Binder variants against a bacterial BrnT family toxin

The surface covered on this BrnT family toxin centred on an exposed strand edge, with a leucine-bearing helical turn and loop beside it and many acidic side chains around it. The binder, a 63-residue minibinder, paired its first strand with that edge and laid its second helix across the turn and loop. All structures and outcomes here were computed, and none was checked by experiment.

Target sequence: MTFEWDEKKNAINKKKHGISFEMAVRVFLDEKRVEKLDLEHSTLEEERINIIGRVSDMLVLFVVATDRKGNTRIISARRAEKDEEEEYYENYDAR

Starting binder: QEPEEYLDIVVNEEQLARLRALFAREPEAQVAPPRPVQGKGGEVYSVRINRAARRELLAARKQ

Folding the sequences together gives this model.
Amino acid sequence: MTFEWDEKKNAINKKKHGISFEMAVRVFLDEKRVEKLDLEHSTLEEERINIIGRVSDMLVLFVVATDRKGNTRIISARRAEKDEEEEYYENYDAR
Amino acid sequence: QEPEEYLDIVVNEEQLARLRALFAREPEAQVAPPRPVQGKGGEVYSVRINRAARRELLAARKQ
């Protein structure tokens, strides 16, 4: 699995949300992460996926990425909202 | 043993009907029953599907 992103978007995301894309990729190390396919914006060649994953004891992120043949592009990342955090822990129990 | 890769997807009633037809042919494509999304007034469901089911949905959308 390889990761990529636009550095200008990374800078904007850091300024806007306080989250770097370098930090965001850590959600993929979380085996308990919630991954949701965005069917409306996905194609056979490039899937858009929303990820809720924990990167530290106190930080759960919401990350938008696309995946094309094992190459994952980070589009945006922010702190999870309360409802998203609740879904993360609810999904953990359901697995 | 590593299970087949699964992914959650949110679908409307029309898309769910397509998934049910697929599941009748390939039962292993579904891990759990569809779950209504809490608090939504609409007709949407969270479904955990495997790669094959995902591929068929994307092919049917032609996008």

Each mutant was compared with the parent sequence, meaning the best-ranked design at that point. Swaps were carried forward only where a mutant became the new parent.

Mutant 1. The swaps were A to F at position 59, in the second helix, and Q to N at position 63, the last residue. Binder A59 had rested against target L44, while Q63 had no lasting contact. Carrying both, the binder was predicted to be weaker than the parent sequence. It could not be placed reliably on the target, so contacts did not explain the drop, and neither swap could be singled out.

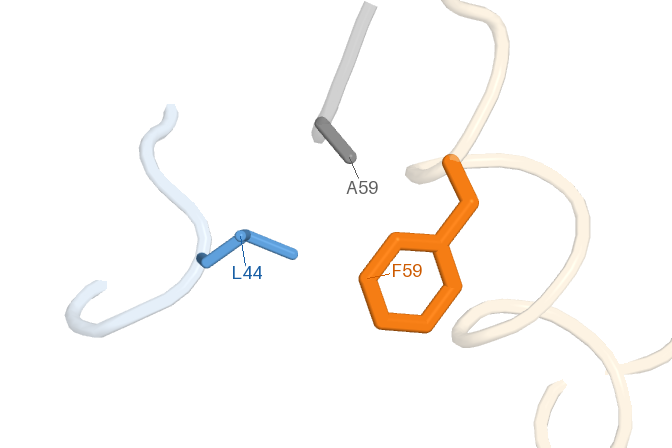
A to F at position 59, laid onto the parent's pose near target L44, with the old side chain gray, the new one orange and the target blue. Here and below, any dashes link polar atoms that lie close in one sampled model; the text counts only contacts that most of the models share.

Mutant 2. This mutant had R to L at position 61, where the helical arginine had lain against target L39 and hydrogen-bonded to its backbone. Predicted binding was greatly enhanced, and this became the parent sequence. L61 kept the contact with L39 without the hydrogen bond. The pose shifted, bringing binder P3 onto target E31 and R33 and taking binder L7 and R54 off target L37. A nonpolar partner probably suited L39 better, though the shift may also have contributed.

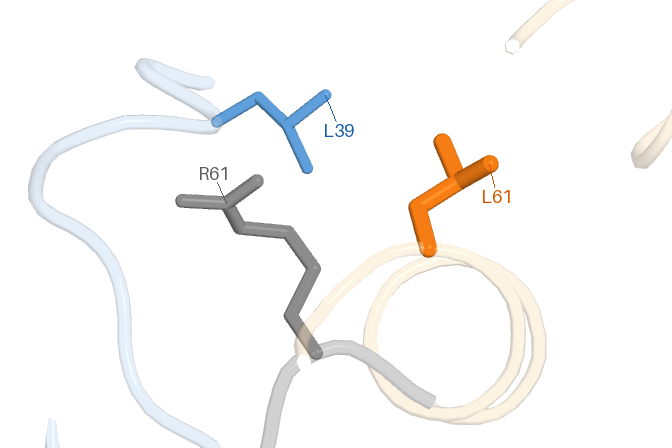
R to L at position 61 beside target L39, with the old binder laid onto the new pose.

Mutant 3. P to E at position 3 came with R to H at position 51. Binder P3, in the opening loop, had touched target E31 and R33, and R51, in the second helix, had formed a salt bridge with target E35. The bottom line was poorer predicted binding. Neither new residue held a contact, and binder E4 lost its salt bridge to target R33. Either swap could have been responsible.

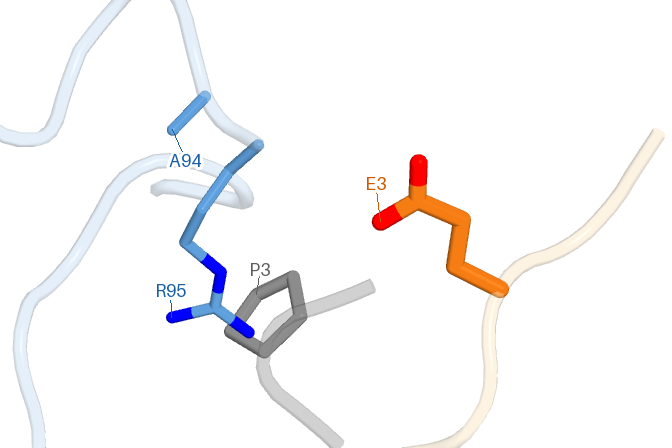
P to E at position 3 with target A94 and R95, the old binder laid onto the new pose.

Mutant 4. The swap was G to R at position 39, a binder loop site that had made no consistent contact. Applied to this parent, it yielded an equivalent binder in the prediction. The arginine found no stable partner on the target either, which probably explained the lack of effect.

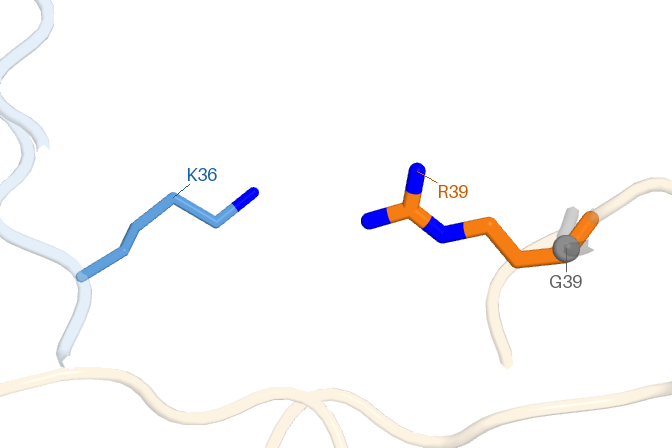
G to R at binder position 39, shown with target K36.

Mutant 5. L to A at position 7 shortened a first-strand side chain that had sat against target E35 and I49. It rendered the binder far less potent in modelled binding. A7 only grazed E35 and did not reach I49, and binder P3 came away from target E31 and R33. The leucine's bulk probably helped seat this end of the strand.

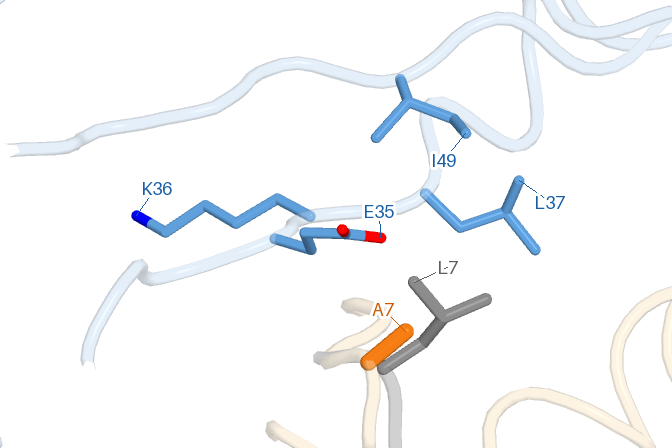
L to A at position 7, with target E35, K36, L37 and I49.

Mutant 6. The binder was modified through D to W at position 8. D8 had paired backbone to backbone with target E35 and L37, touched K36 and sat near the like charge of E87. Predicted affinity fell sharply. No dependable pose emerged, so the idea that a bulky ring disturbed the strand pairing remained an inference.

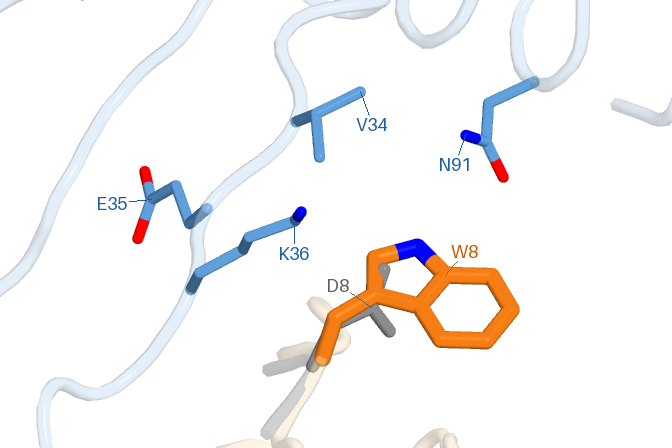
D to W at position 8, with target V34, E35, K36 and N91.

Mutant 7. The swap was K to H at position 62, near the end of the second helix. The lysine had leaned on target L39 and hydrogen-bonded to the backbone of L39, E40 and S42. Carrying histidine, the binder was predicted to be weaker than the parent sequence. H62 merely brushed target L39, S42 and T43. The short ring probably could not replace a flexible amine reaching toward backbone carbonyls.

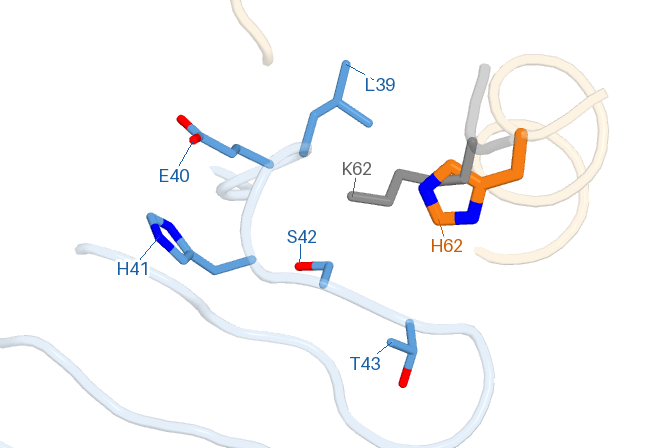
K to H at position 62, with target L39, E40, H41, S42 and T43.

Mutant 8. This mutant had L to W at position 58, where the helical leucine had nestled among target L37, S42 and E47. Computed binding was greatly diminished. W58 spread over target L37, L39, S42, T43 and L44 and hydrogen-bonded to E47, so its own contacts did not explain the loss. Binder L7 left target I49, however, suggesting that the large ring was accommodated at a cost elsewhere.

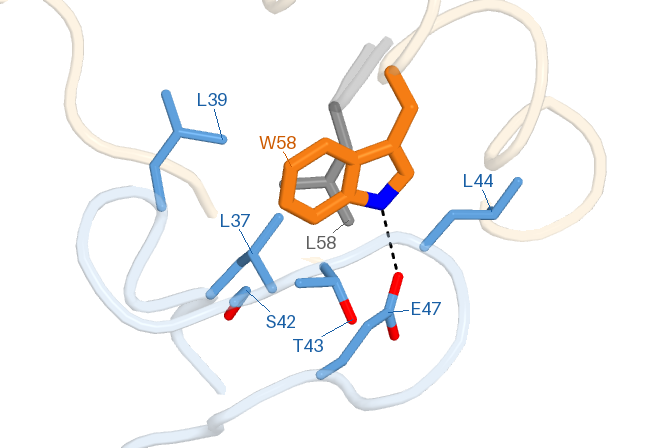
L to W at position 58, with target L37, L39, S42, T43, L44 and E47.

Mutant 9. D to E at position 8 lengthened the acidic residue whose backbone had paired with target E35 and L37, beside K36 and E87. The bottom line was much poorer predicted binding. E8 kept the same contacts, although binder L7 lost target I49 and binder R55 lost its hydrogen bond to the backbone of target L44. The local contacts gave no clear cause, but together with the tryptophan result this suggested little tolerance for side chains larger than aspartate.

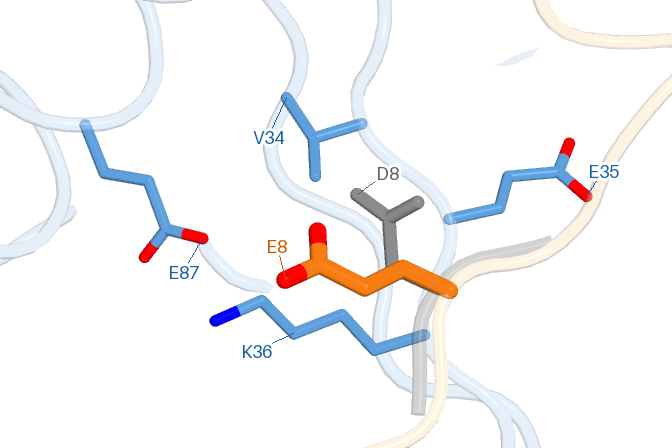
D to E at position 8, with target V34, E35, K36 and E87.

Mutant 10. V to D at position 10, in the first strand, came with L to V at position 57, in the second helix. V10 had only skimmed target K36, as L57 had target L37. Together the swaps yielded a tighter predicted binder, which became the parent sequence. D10 formed a salt bridge with K36 despite lying near target E87, while V57 made no regular contact. The salt bridge was a plausible cause, but neither swap was tested alone.

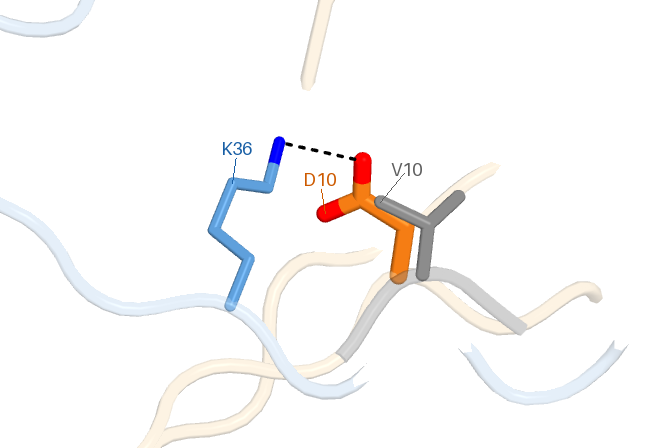
V to D at position 10, shown with target K36.

Mutant 11. A to I at position 59 enlarged a helical residue that had been in marginal contact with target L44. It rendered the binder neither more nor less potent in predicted binding. I59 settled against L44, and binder R55 traded its salt bridge with target E47 for a hydrogen bond to the L44 backbone. These gains and losses may have cancelled.

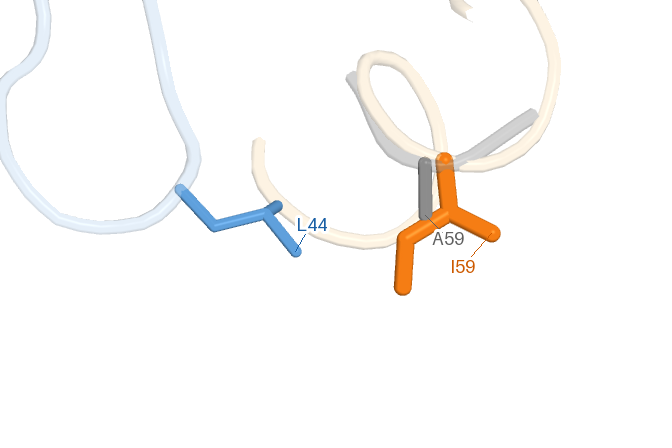
A to I at position 59, shown with target L44.

Mutant 12. The binder was modified through L to M at position 61, where leucine had rested on target L39. Its computed affinity held steady. M61 covered the same residue, although binder K62 no longer lay against it. Either nonpolar side chain seemed adequate here, and the parent sequence kept leucine.

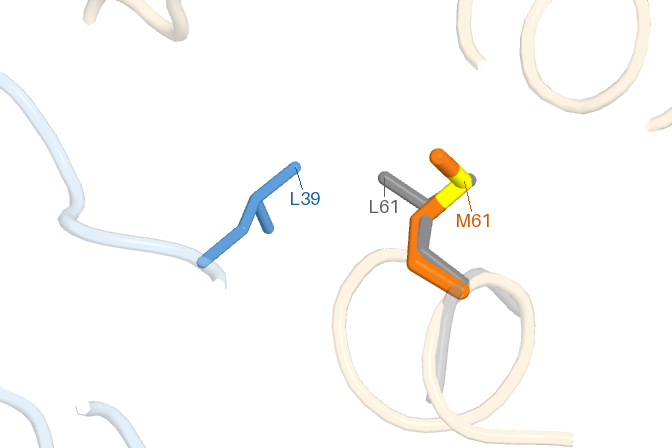
L to M at position 61, shown with target L39.

Mutant 13. The swap was R to K at position 51, whose arginine had formed a salt bridge with target E35. Carrying lysine, the binder was expected to be weaker than the parent sequence. K51 still bridged to E35, so the contacts did not account for the difference. Arginine's longer reach and broader charged group may have suited this acidic patch better.

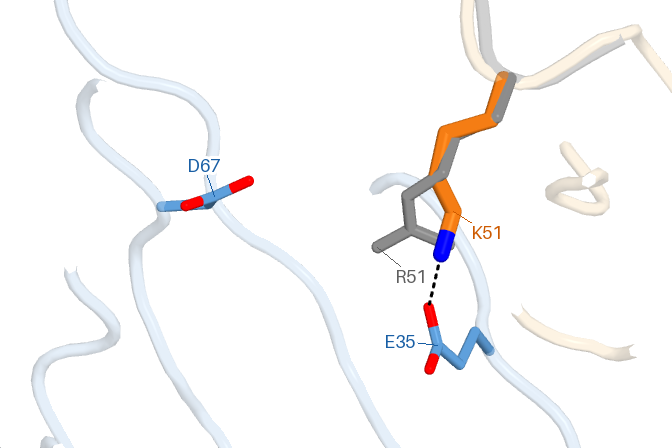
R to K at position 51, with target E35 and D67.

Mutant 14. This mutant had G to R at position 39, now on a parent containing D10 and V57. The loop glycine had again been without a lasting contact. Predicted binding was enhanced, and this became the parent sequence. R39 lay against target E87 and formed a salt bridge with it, despite the nearby positive charge of target K36, and binder K40 gained a bridge to target D83. Since the same swap had been neutral in mutant 4, its value apparently depended on the background. Binder D10, close to both K36 and E87, may have made the site more welcoming to a positive charge.

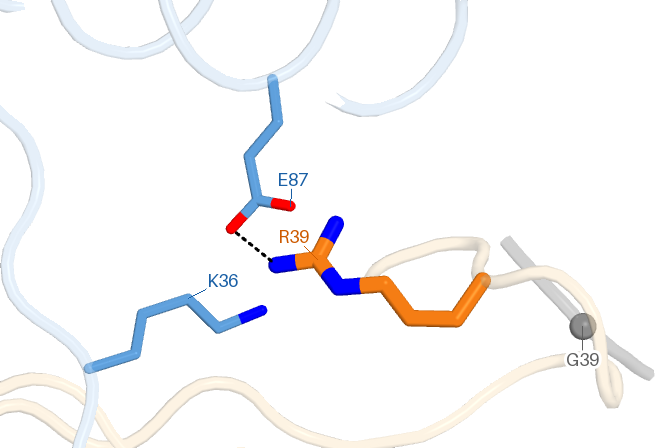
G to R at binder position 39, with target K36 and E87.

Mutant 15. R to N at position 54 replaced a helical arginine that had lain along target E47 and formed salt bridges with E47 and D67. The bottom line was poorer modelled binding. N54 still touched E47 and hydrogen-bonded to it, but the bridges were gone, as were those from binder R55 to target E47 and binder E4 to target R33. A short, neutral amide was probably a poor match for these carboxylates.

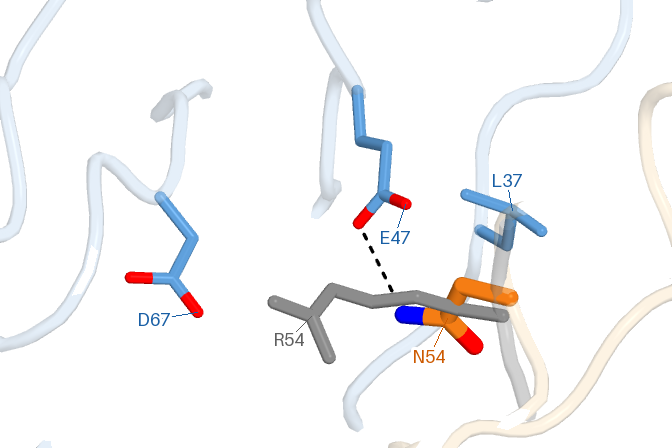
R to N at position 54, with target L37, E47 and D67.

Mutant 16. K to E at position 40 came with R to N at position 54. Binder K40 had bridged from its loop to target E81 and D83, and R54 to target E47 and D67. Applied together, the swaps yielded a far looser predicted binder. N54 behaved as before, binder E40 faced the like charge of D83, and binder P3 and E4 lost their hold on the target. Because the drop exceeded that from the position 54 swap alone, the charge reversal probably added a penalty of its own.

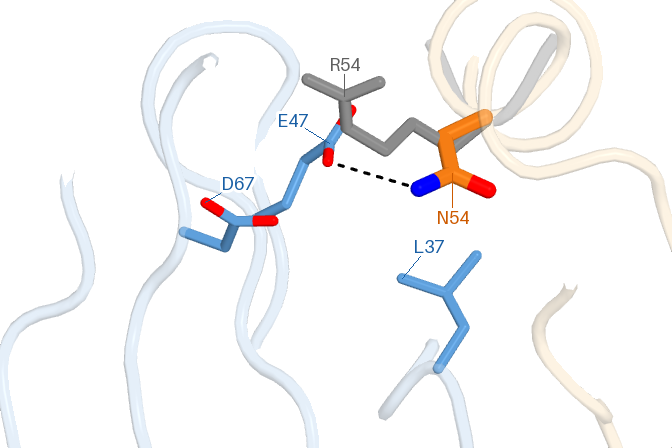
R to N at position 54 in the double mutant, with target L37, E47 and D67.

The best design overall was mutant 14, which carried V to D at position 10, G to R at position 39, L to V at position 57 and R to L at position 61. It ranked far above the start, and its interface was predicted with confidence.

Final binder: QEPEEYLDIDVNEEQLARLRALFAREPEAQVAPPRPVQRKGGEVYSVRINRAARREVLAALKQ

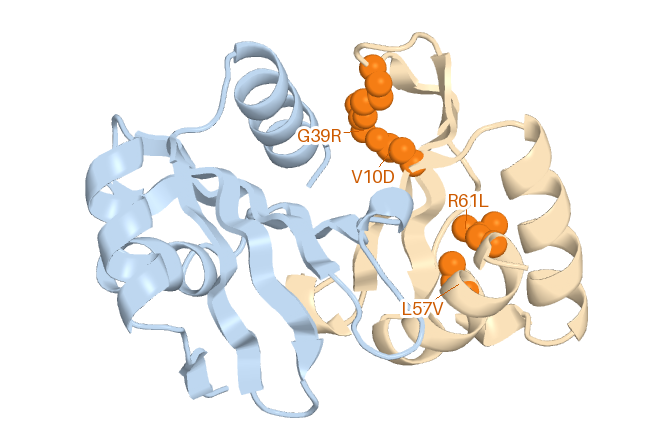
The whole final complex, with the target pale blue, the binder pale orange and the side chains that differ from the start as orange spheres.

The predictions favored a binder strand paired with target E35 and L37, carrying a bulky nonpolar L7 against target I49 and a short D8. Binder D10 opposite target K36 also appeared useful, though it was only tested with V57. On the second helix they favored leucine at 58, leucine or methionine at 61 against target L39, and lysine at 62 to reach the target backbone. The acidic surroundings were best met by positive side chains: binder R51 and R54 toward target E35, E47 and D67, binder K40 toward target E81 and D83, and, with D10 and V57 present, binder R39 toward target E87.

They disfavored trimming binder position 7 to alanine, enlarging 8, and placing tryptophan at 58, arginine at 61, histidine at 62, asparagine at 54 or an acid at 40. Extra contact from isoleucine at 59 brought no gain. Keeping the charge was not always enough either, since glutamate at 8 and lysine at 51 both lowered predicted binding.